User: The target is profilin, an actin-binding protein: MAEHFEAPPFIPGGQDAKMLDEAEAESLYFMDALKMNQLQNLLHDALISTAHVAQCAIVRRKDCSVSACSVGFTLYTDQIQMLLDAFKNPPQTREEGLYFEDKQYKCVRADKNSIYAKSARKGLVLVKTTTLLLVATYTDNMYPSVCVEATEKLADYFKDKGK

The starting design is an 82-residue minibinder: SISRAHQKFVDAAMKFQKDSSPPSIENLLKTAENVLEKVPAKILAQIADIVLSKKKMEKFKKELSASKSPKNQKLLKAIEAQ

The predicted pose of the binder on its target:
């Protein structure tokens, strides 16, 4: 079984009384671990636990980096850029669909912040926030409406935090 | 340790985020005061920003504003500065 979303507990090294710089570095390390752990927990609790999301990821839009993803879901920078490009012209995306993982997906919906697309029994749900792109997929034993609703709800959570 | 202090505040903030009951906010305020002995207010402000939604952060700020604790007032200023 591949590794789950949960990150190991963050335990900084022992106490070194040397300076504010050491305490600051320890706190920054803790902060990075906390952020990663929170995002992985959100993916699990909001998306994977529904049983209607096969793979998912949280991506930073500015640099196309993956902040968190489900086990085995690999997104490369050029794939992410192509997904983001689909938002640039929603009417064109509705007409032409989008290409993902060697498949042409037919667009079911495309607007400023949401794209839903299907290829046979597989589906792709993309939702933008101010700083993030949420990517979720589903397969033939999953309900598309549940995947969509869960992904949009998670996006709303981030929008509420100003993200 | 500083790491354990960080985690105590995270746990209290997550409980408040989930529940928002009077006991949960009381616990968060008390935990913040205790943790501020070891952890700078700027760091706790950043942790709160990671853990709390915007709505819960506004409620937390209101409760900090009402607190008599000088440490909690320092935390409020750090939150407002970011």
């Amino acid at each position: 079984m591949a590794e789950h979303f949960e990150a190991p507990p963050f335990i900084p090294g022992g106490q070194d009384a040397k300076m504010l710089d050491e305490a600051e570095a320890e706190s920054l390390y803790f902060m990075d671990a906390l952020k990663m752990n929170q995002l992985q927990n959100l993916l699990h609790d909001a998306l994977i636990s529904t049983a209607h999301v096969a793979q998912c990821a949280i991506v930073r839009r500015k640099d196309c980096s993956v902040s968190a993803c489900s086990v085995g879901f690999t997104l490369y920078t050029d794939q992410i850029q192509m997904l983001l490009d689909a938002f640039k012209n929603p009417p064109q995306t509705r007409e032409e669909g989008l290409y993902f993982e060697d498949k042409q997906y037919k667009c079911v919906r495309a607007d400023k912040n949401s794209i839903y697309a299907k290829s046979a029994r597989k589906g792709l749900v993309l939702v933008k926030t101010t700083t993030l792109l949420l990517v979720a997929t589903y397969t033939d034993n999953m309900y598309p409406s549940v995947c969509v609703e869960a992904t949009e709800k998670l996006a709303d959570y981030f929008k509420d935090k100003g993200k | 340790s500083i790491s354990r202090a960080h985690q105590k505040f995270v746990d209290a903030a997550m409980k408040f985020q989930k529940d928002s009951s009077p006991p949960s906010i009381e616990n968060l305020l008390k935990t913040a005061e205790n943790v501020l002995e070891k952890v700078p207010a700027k760091i706790l402000a950043q942790i709160a920003d990671i853990v709390l939604s915007k709505k819960k952060m506004e409620k937390f700020k209101k409760e900090l504003s009402a607190s008599k604790s000088p440490k909690n007032q320092k935390l409020l200023k750090a939150i407002e500065a970011q």

How does it sit on the target?

Reply: The predictions give this helical binder no reliable placement. Every structure here, and every rise, fall or tie in rank, is computed rather than measured.

User: What do K54L and K55F do in the first round?

Reply: With K54L and K55F, the design ranks lower than the start. Two charged side chains in binder helix 4 become hydrophobic, but neither version docks reliably, so contacts cannot explain the drop.

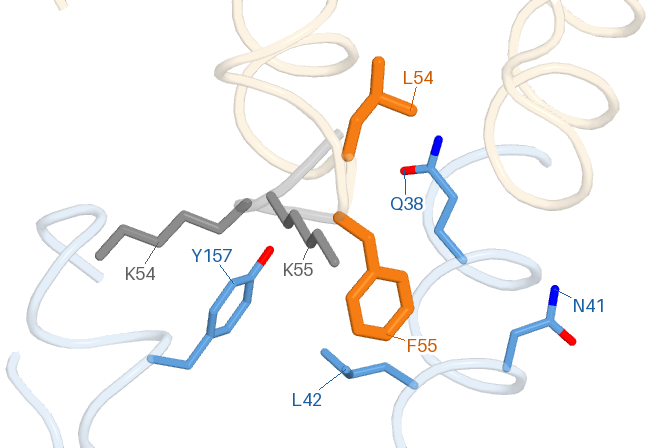
K54L and K55F near target Q38, N41, L42 and Y157, with the old binder overlaid on the new pose, old side chains gray, new ones orange and target residues blue. The close-ups each come from a single predicted structure, whose polar contacts are dashed; the text counts only contacts that most of the models share.

User: And L52E?

Reply: L52E ranks lower too. It puts a negative charge in a binder loop, and the placement remains too uncertain to suggest a cause.

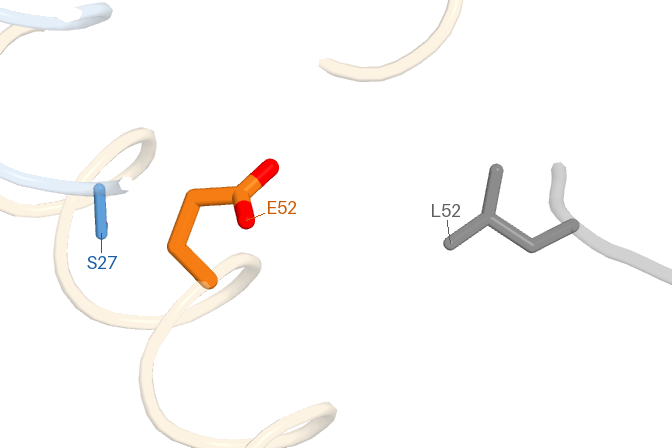
L52E near target S27, with the old binder overlaid on the new pose.

User: What about D49E?

Reply: D49E ranks about level with the start, which remains the incumbent. This helix 3 substitution lengthens the side chain and keeps its charge, still without a dependable pose.

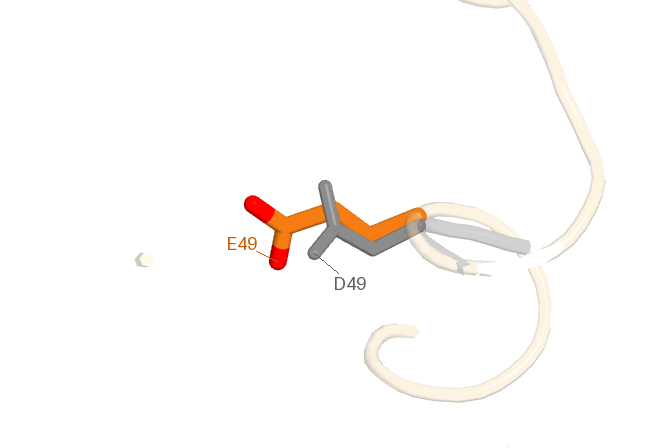
D49E, with no target residue close enough to draw.

User: How do S3M and H6L fare?

Reply: Together, S3M and H6L rank far higher and give a new incumbent. A defined pose appears, with binder helix 1 against a target helix: M3 meets target Y29 and F30, while L6 meets target S27 and F30. Covering those aromatic rings plausibly helps, though this round cannot separate the two substitutions.

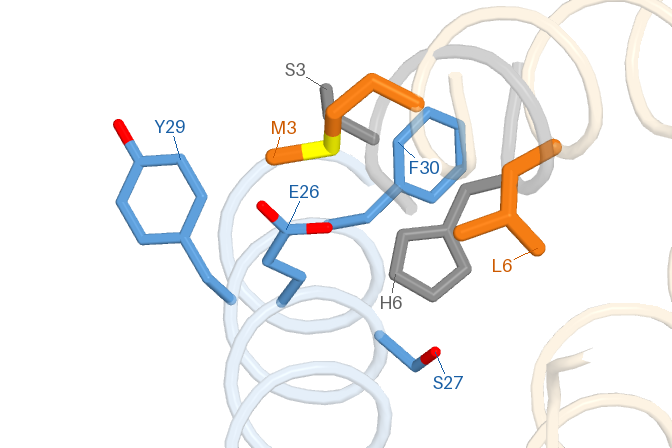
S3M and H6L near target E26, S27, Y29 and F30, with the old binder overlaid on the new pose.

User: What happens on adding V10A and D11E?

Reply: V10A with D11E ranks higher, and both carry forward. The smaller A10 keeps valine's contacts with target F30 and L34. Where D11 has no steady partner, E11 rests against target H4 and hydrogen-bonds to the target F5 backbone, probably thanks to its longer reach.

Elsewhere, binder D49 gains a backbone hydrogen bond to target K161, and binder I50 and V51 pick up target Q38 and L34 respectively, while binder I43 leaves target L28. Either substitution, or both, could account for the rise.

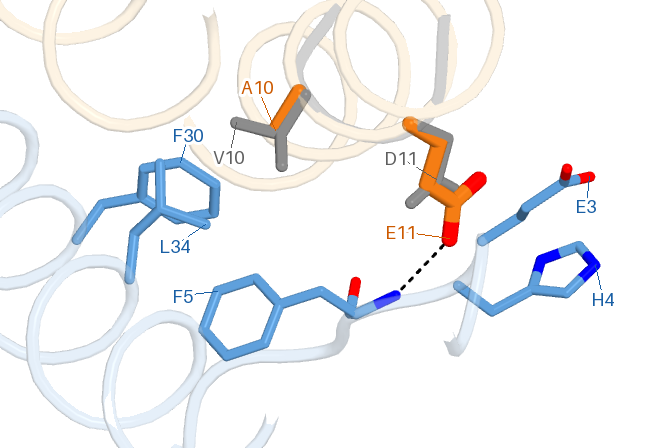
V10A and D11E near target H4, F5, F30 and L34, with the old binder overlaid on the new pose.

User: What does I2L do?

Reply: I2L leaves the rank essentially unchanged and is not kept. Leucine retains the contact with target A23 and adds target E26, to no evident benefit.

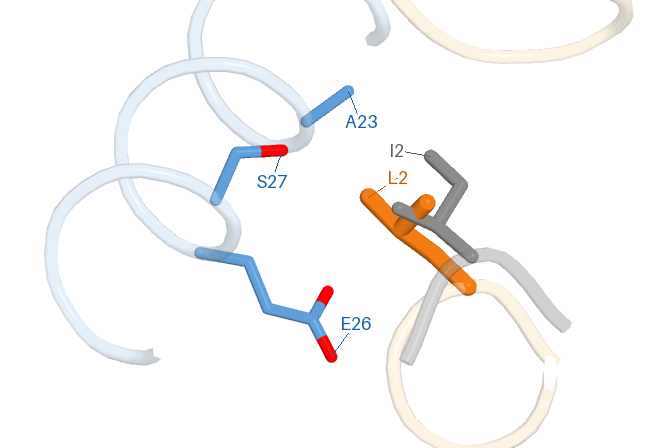
I2L beside target A23, E26 and S27.

User: And A10Y with K54R?

Reply: A10Y with K54R ranks lower. Tyrosine keeps target F30 and L34, reaches target F5 and hydrogen-bonds to the target A2 backbone. Arginine stays against target D160 and adds a hydrogen bond to its backbone. However, binder I50 loses target M31 and binder V51 loses target L34, so the bulky ring may disturb helix 3 despite the added contacts.

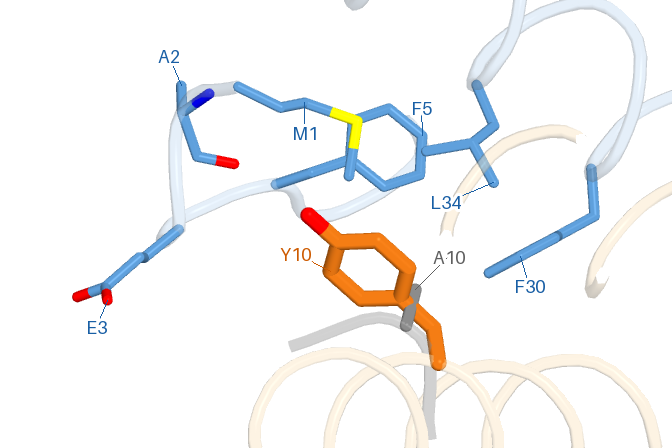
A10Y among target A2, F5, F30 and L34.

User: How about L52G?

Reply: L52G ranks lower. The backbone hydrogen bonds from binder positions 52 and 49 to target K161 both disappear, and binder A10 and I50 each lose a contact. Glycine's flexibility may loosen the loop: a side chain can matter even where the backbone makes the bond.

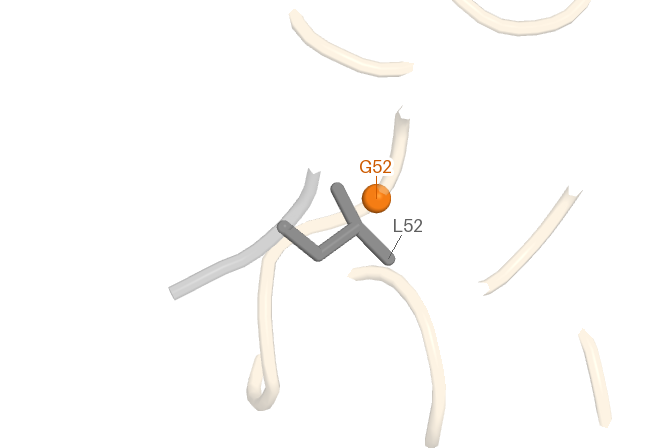
L52G, with no target residue within drawing range.

User: What comes of E11N and M14N?

Reply: The E11N and M14N variant ranks lower. In the incumbent, E11 holds target H4 and F5, while M14 lies against target E3 and F5. Neither asparagine finds a steady partner, and the pose shifts. Both may be too short to hold the target's N-terminal loop.

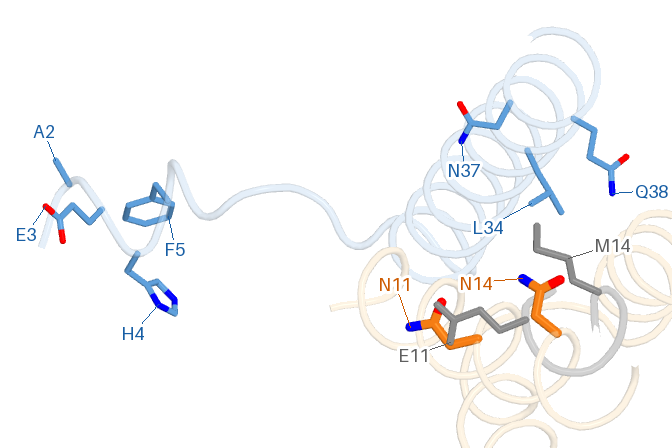
E11N and M14N near target E3, H4, F5 and L34.

User: And I2R with A10M?

Reply: I2R with A10M ranks far lower. Binder I2 on target A23 and binder A10 on target F30 and L34 give way to a complex with no reliable placement. Crowding at position 10 would fit the A10Y result, but the new charge could also be responsible.

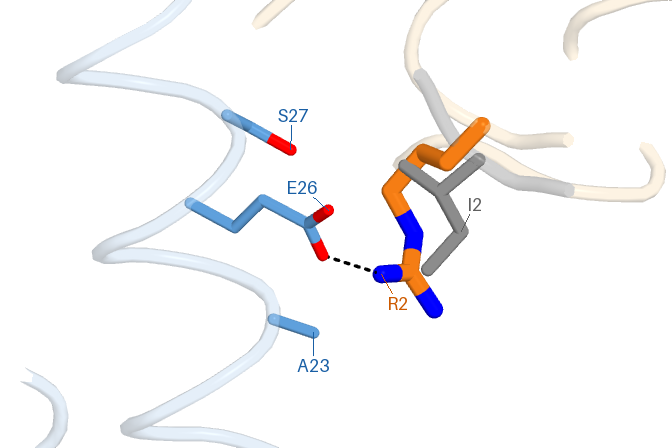
I2R near target A23, E26 and S27.

User: What does M14T do alone?

Reply: M14T ranks lower. Threonine loses methionine's contacts with target E3 and F5, while binder A10 leaves target L34 and binder D49 loses its bond to target K161. A short, branched side chain seems unable to span the gap.

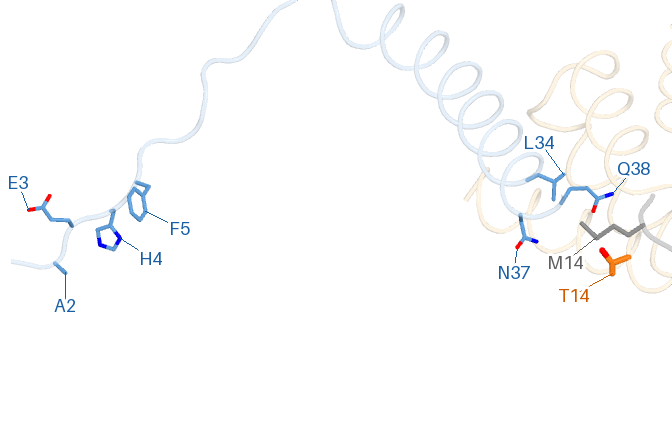
M14T near target E3, F5, L34 and Q38.

User: And M14Y?

Reply: M14Y also ranks lower. Tyrosine only grazes target Q38, and the same contacts disappear. Size alone is apparently insufficient, and methionine's flexible, nonpolar chain may fit against target F5 in a way a rigid ring cannot.

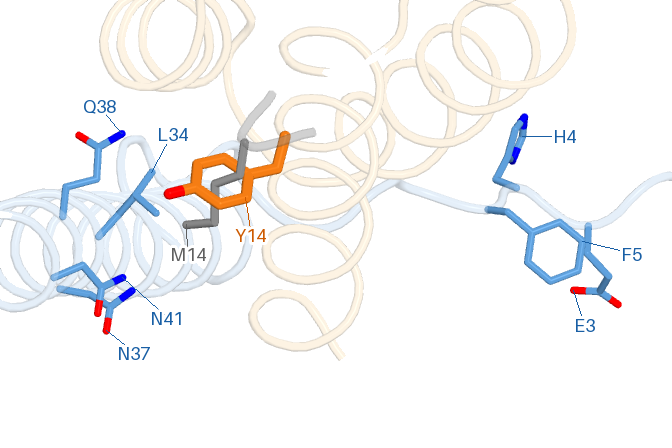
M14Y near target E3, F5, N37 and Q38.

User: What about L6H?

Reply: L6H ranks far higher, so the starting histidine returns in the new incumbent. Like leucine, it lies against target S27 and F30, but it also hydrogen-bonds to S27. A polar ring probably suits this pairing of a hydroxyl and an aromatic neighbour. The rise comes even though binder I2 leaves target A23 and binder M3 leaves target Y29. It also hints that S3M drives the earlier joint gain.

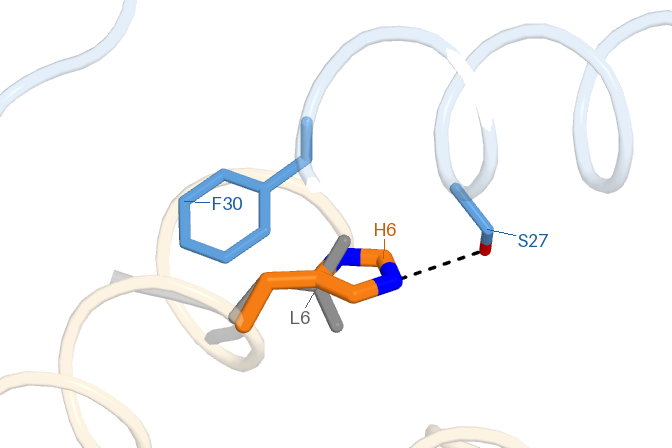
L6H beside target S27 and F30.

User: How does M14N fare on this incumbent?

Reply: M14N ranks far lower. Contacts with target E3 and F5 vanish, the pose moves, and binder D49 and L52 lose their backbone bonds to target K161. Binder E11 is unchanged this time, isolating position 14 and suggesting that methionine helps set the whole binder's orientation.

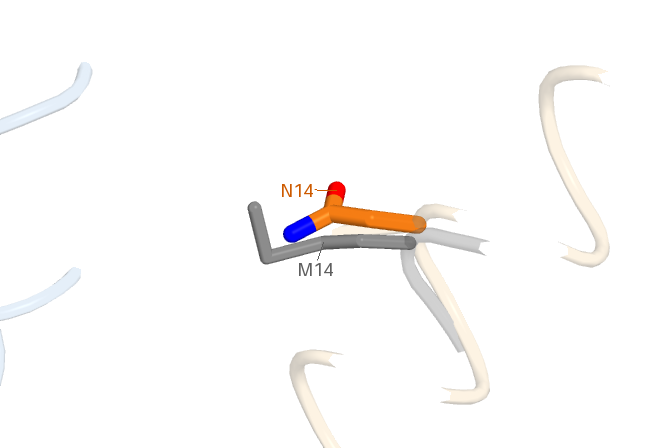
M14N, with the old binder overlaid on the new pose and no target residue near enough to draw.

User: And N34E with K54R?

Reply: N34E with K54R ranks about the same, so the incumbent stays. Binder position 34, in helix 2, has no steady target contact either way, and arginine rests on target D160 as lysine does. This points toward A10Y as the likelier liability in the earlier K54R pairing.

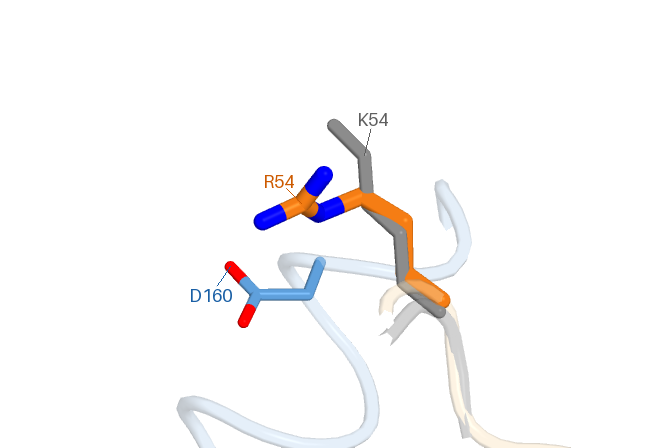
K54R beside target D160.

User: What do M3R and K18N do?

Reply: With M3R and K18N, the design ranks far lower. Methionine lies against target E26 and F30, whereas arginine merely brushes E26. Binder position 18 loses its faint touch on target E3, and binder I47 and S53 leave target M31 and Y157 respectively. Losing nonpolar cover over target F30 is a plausible cause, though neither substitution is tested alone.

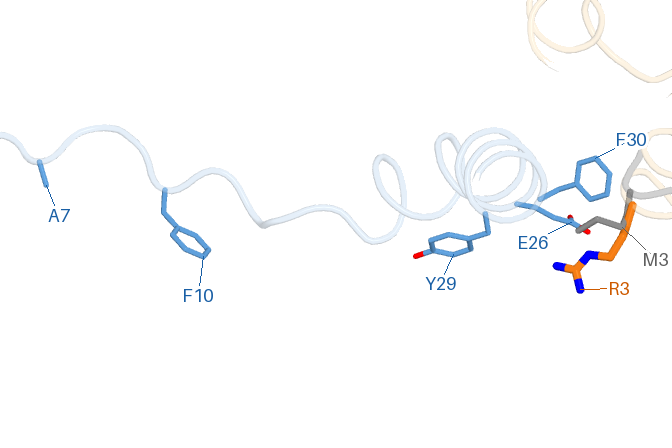
M3R near target F10, E26, Y29 and F30.

User: And I2F with K18H?

Reply: I2F with K18H ranks far lower. Position 2 trades a glancing contact with target E26 for packing against target A23, while position 18 no longer grazes target E3. Both backbone bonds to target K161 disappear, and binder I50 leaves target Q38. The small local changes do not readily explain so large a fall.

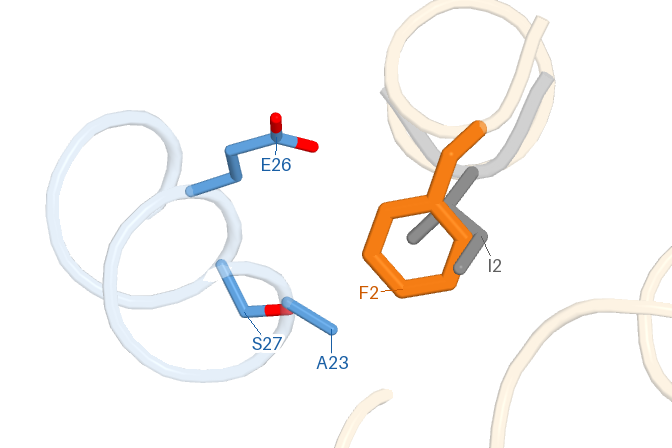
I2F near target A23, E26 and S27.

User: Which design comes out best overall?

Reply: The incumbent from the L6H round ranks far higher than the start and differs from it by S3M, V10A and D11E. Its interface is confidently predicted, and its sequence is: SIMRAHQKFAEAAMKFQKDSSPPSIENLLKTAENVLEKVPAKILAQIADIVLSKKKMEKFKKELSASKSPKNQKLLKAIEAQ

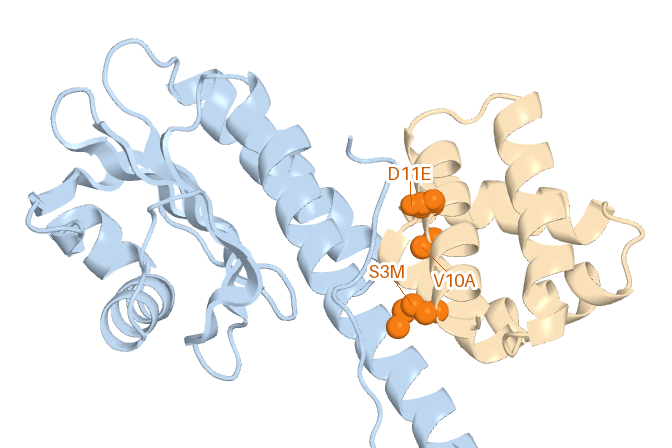
The whole final complex, with the target pale blue, the binder pale orange and side chains that differ from the start as orange spheres.

User: What does this target want from a binder?

Reply: The predictions favor nonpolar cover over target F30, M31 and L34, supplied by binder M3 and A10 in helix 1 and I47, I50 and V51 in helix 3. At binder position 6 they favor histidine, which both packs and hydrogen-bonds to target S27.

Along the target's N-terminal loop, the favored design has long polar side chains, binder Q7 and E11, bonding to the target F5 backbone, with flexible methionine at binder position 14. Elsewhere, binder D49 and L52 make backbone bonds to target K161, while binder position 54 appears to accept lysine or arginine against target D160.

The predictions disfavor asparagine, threonine or tyrosine at binder position 14, and glycine or glutamate at 52. Bulk at 10 and arginine at 3 also look worth avoiding, although that evidence comes only from paired substitutions.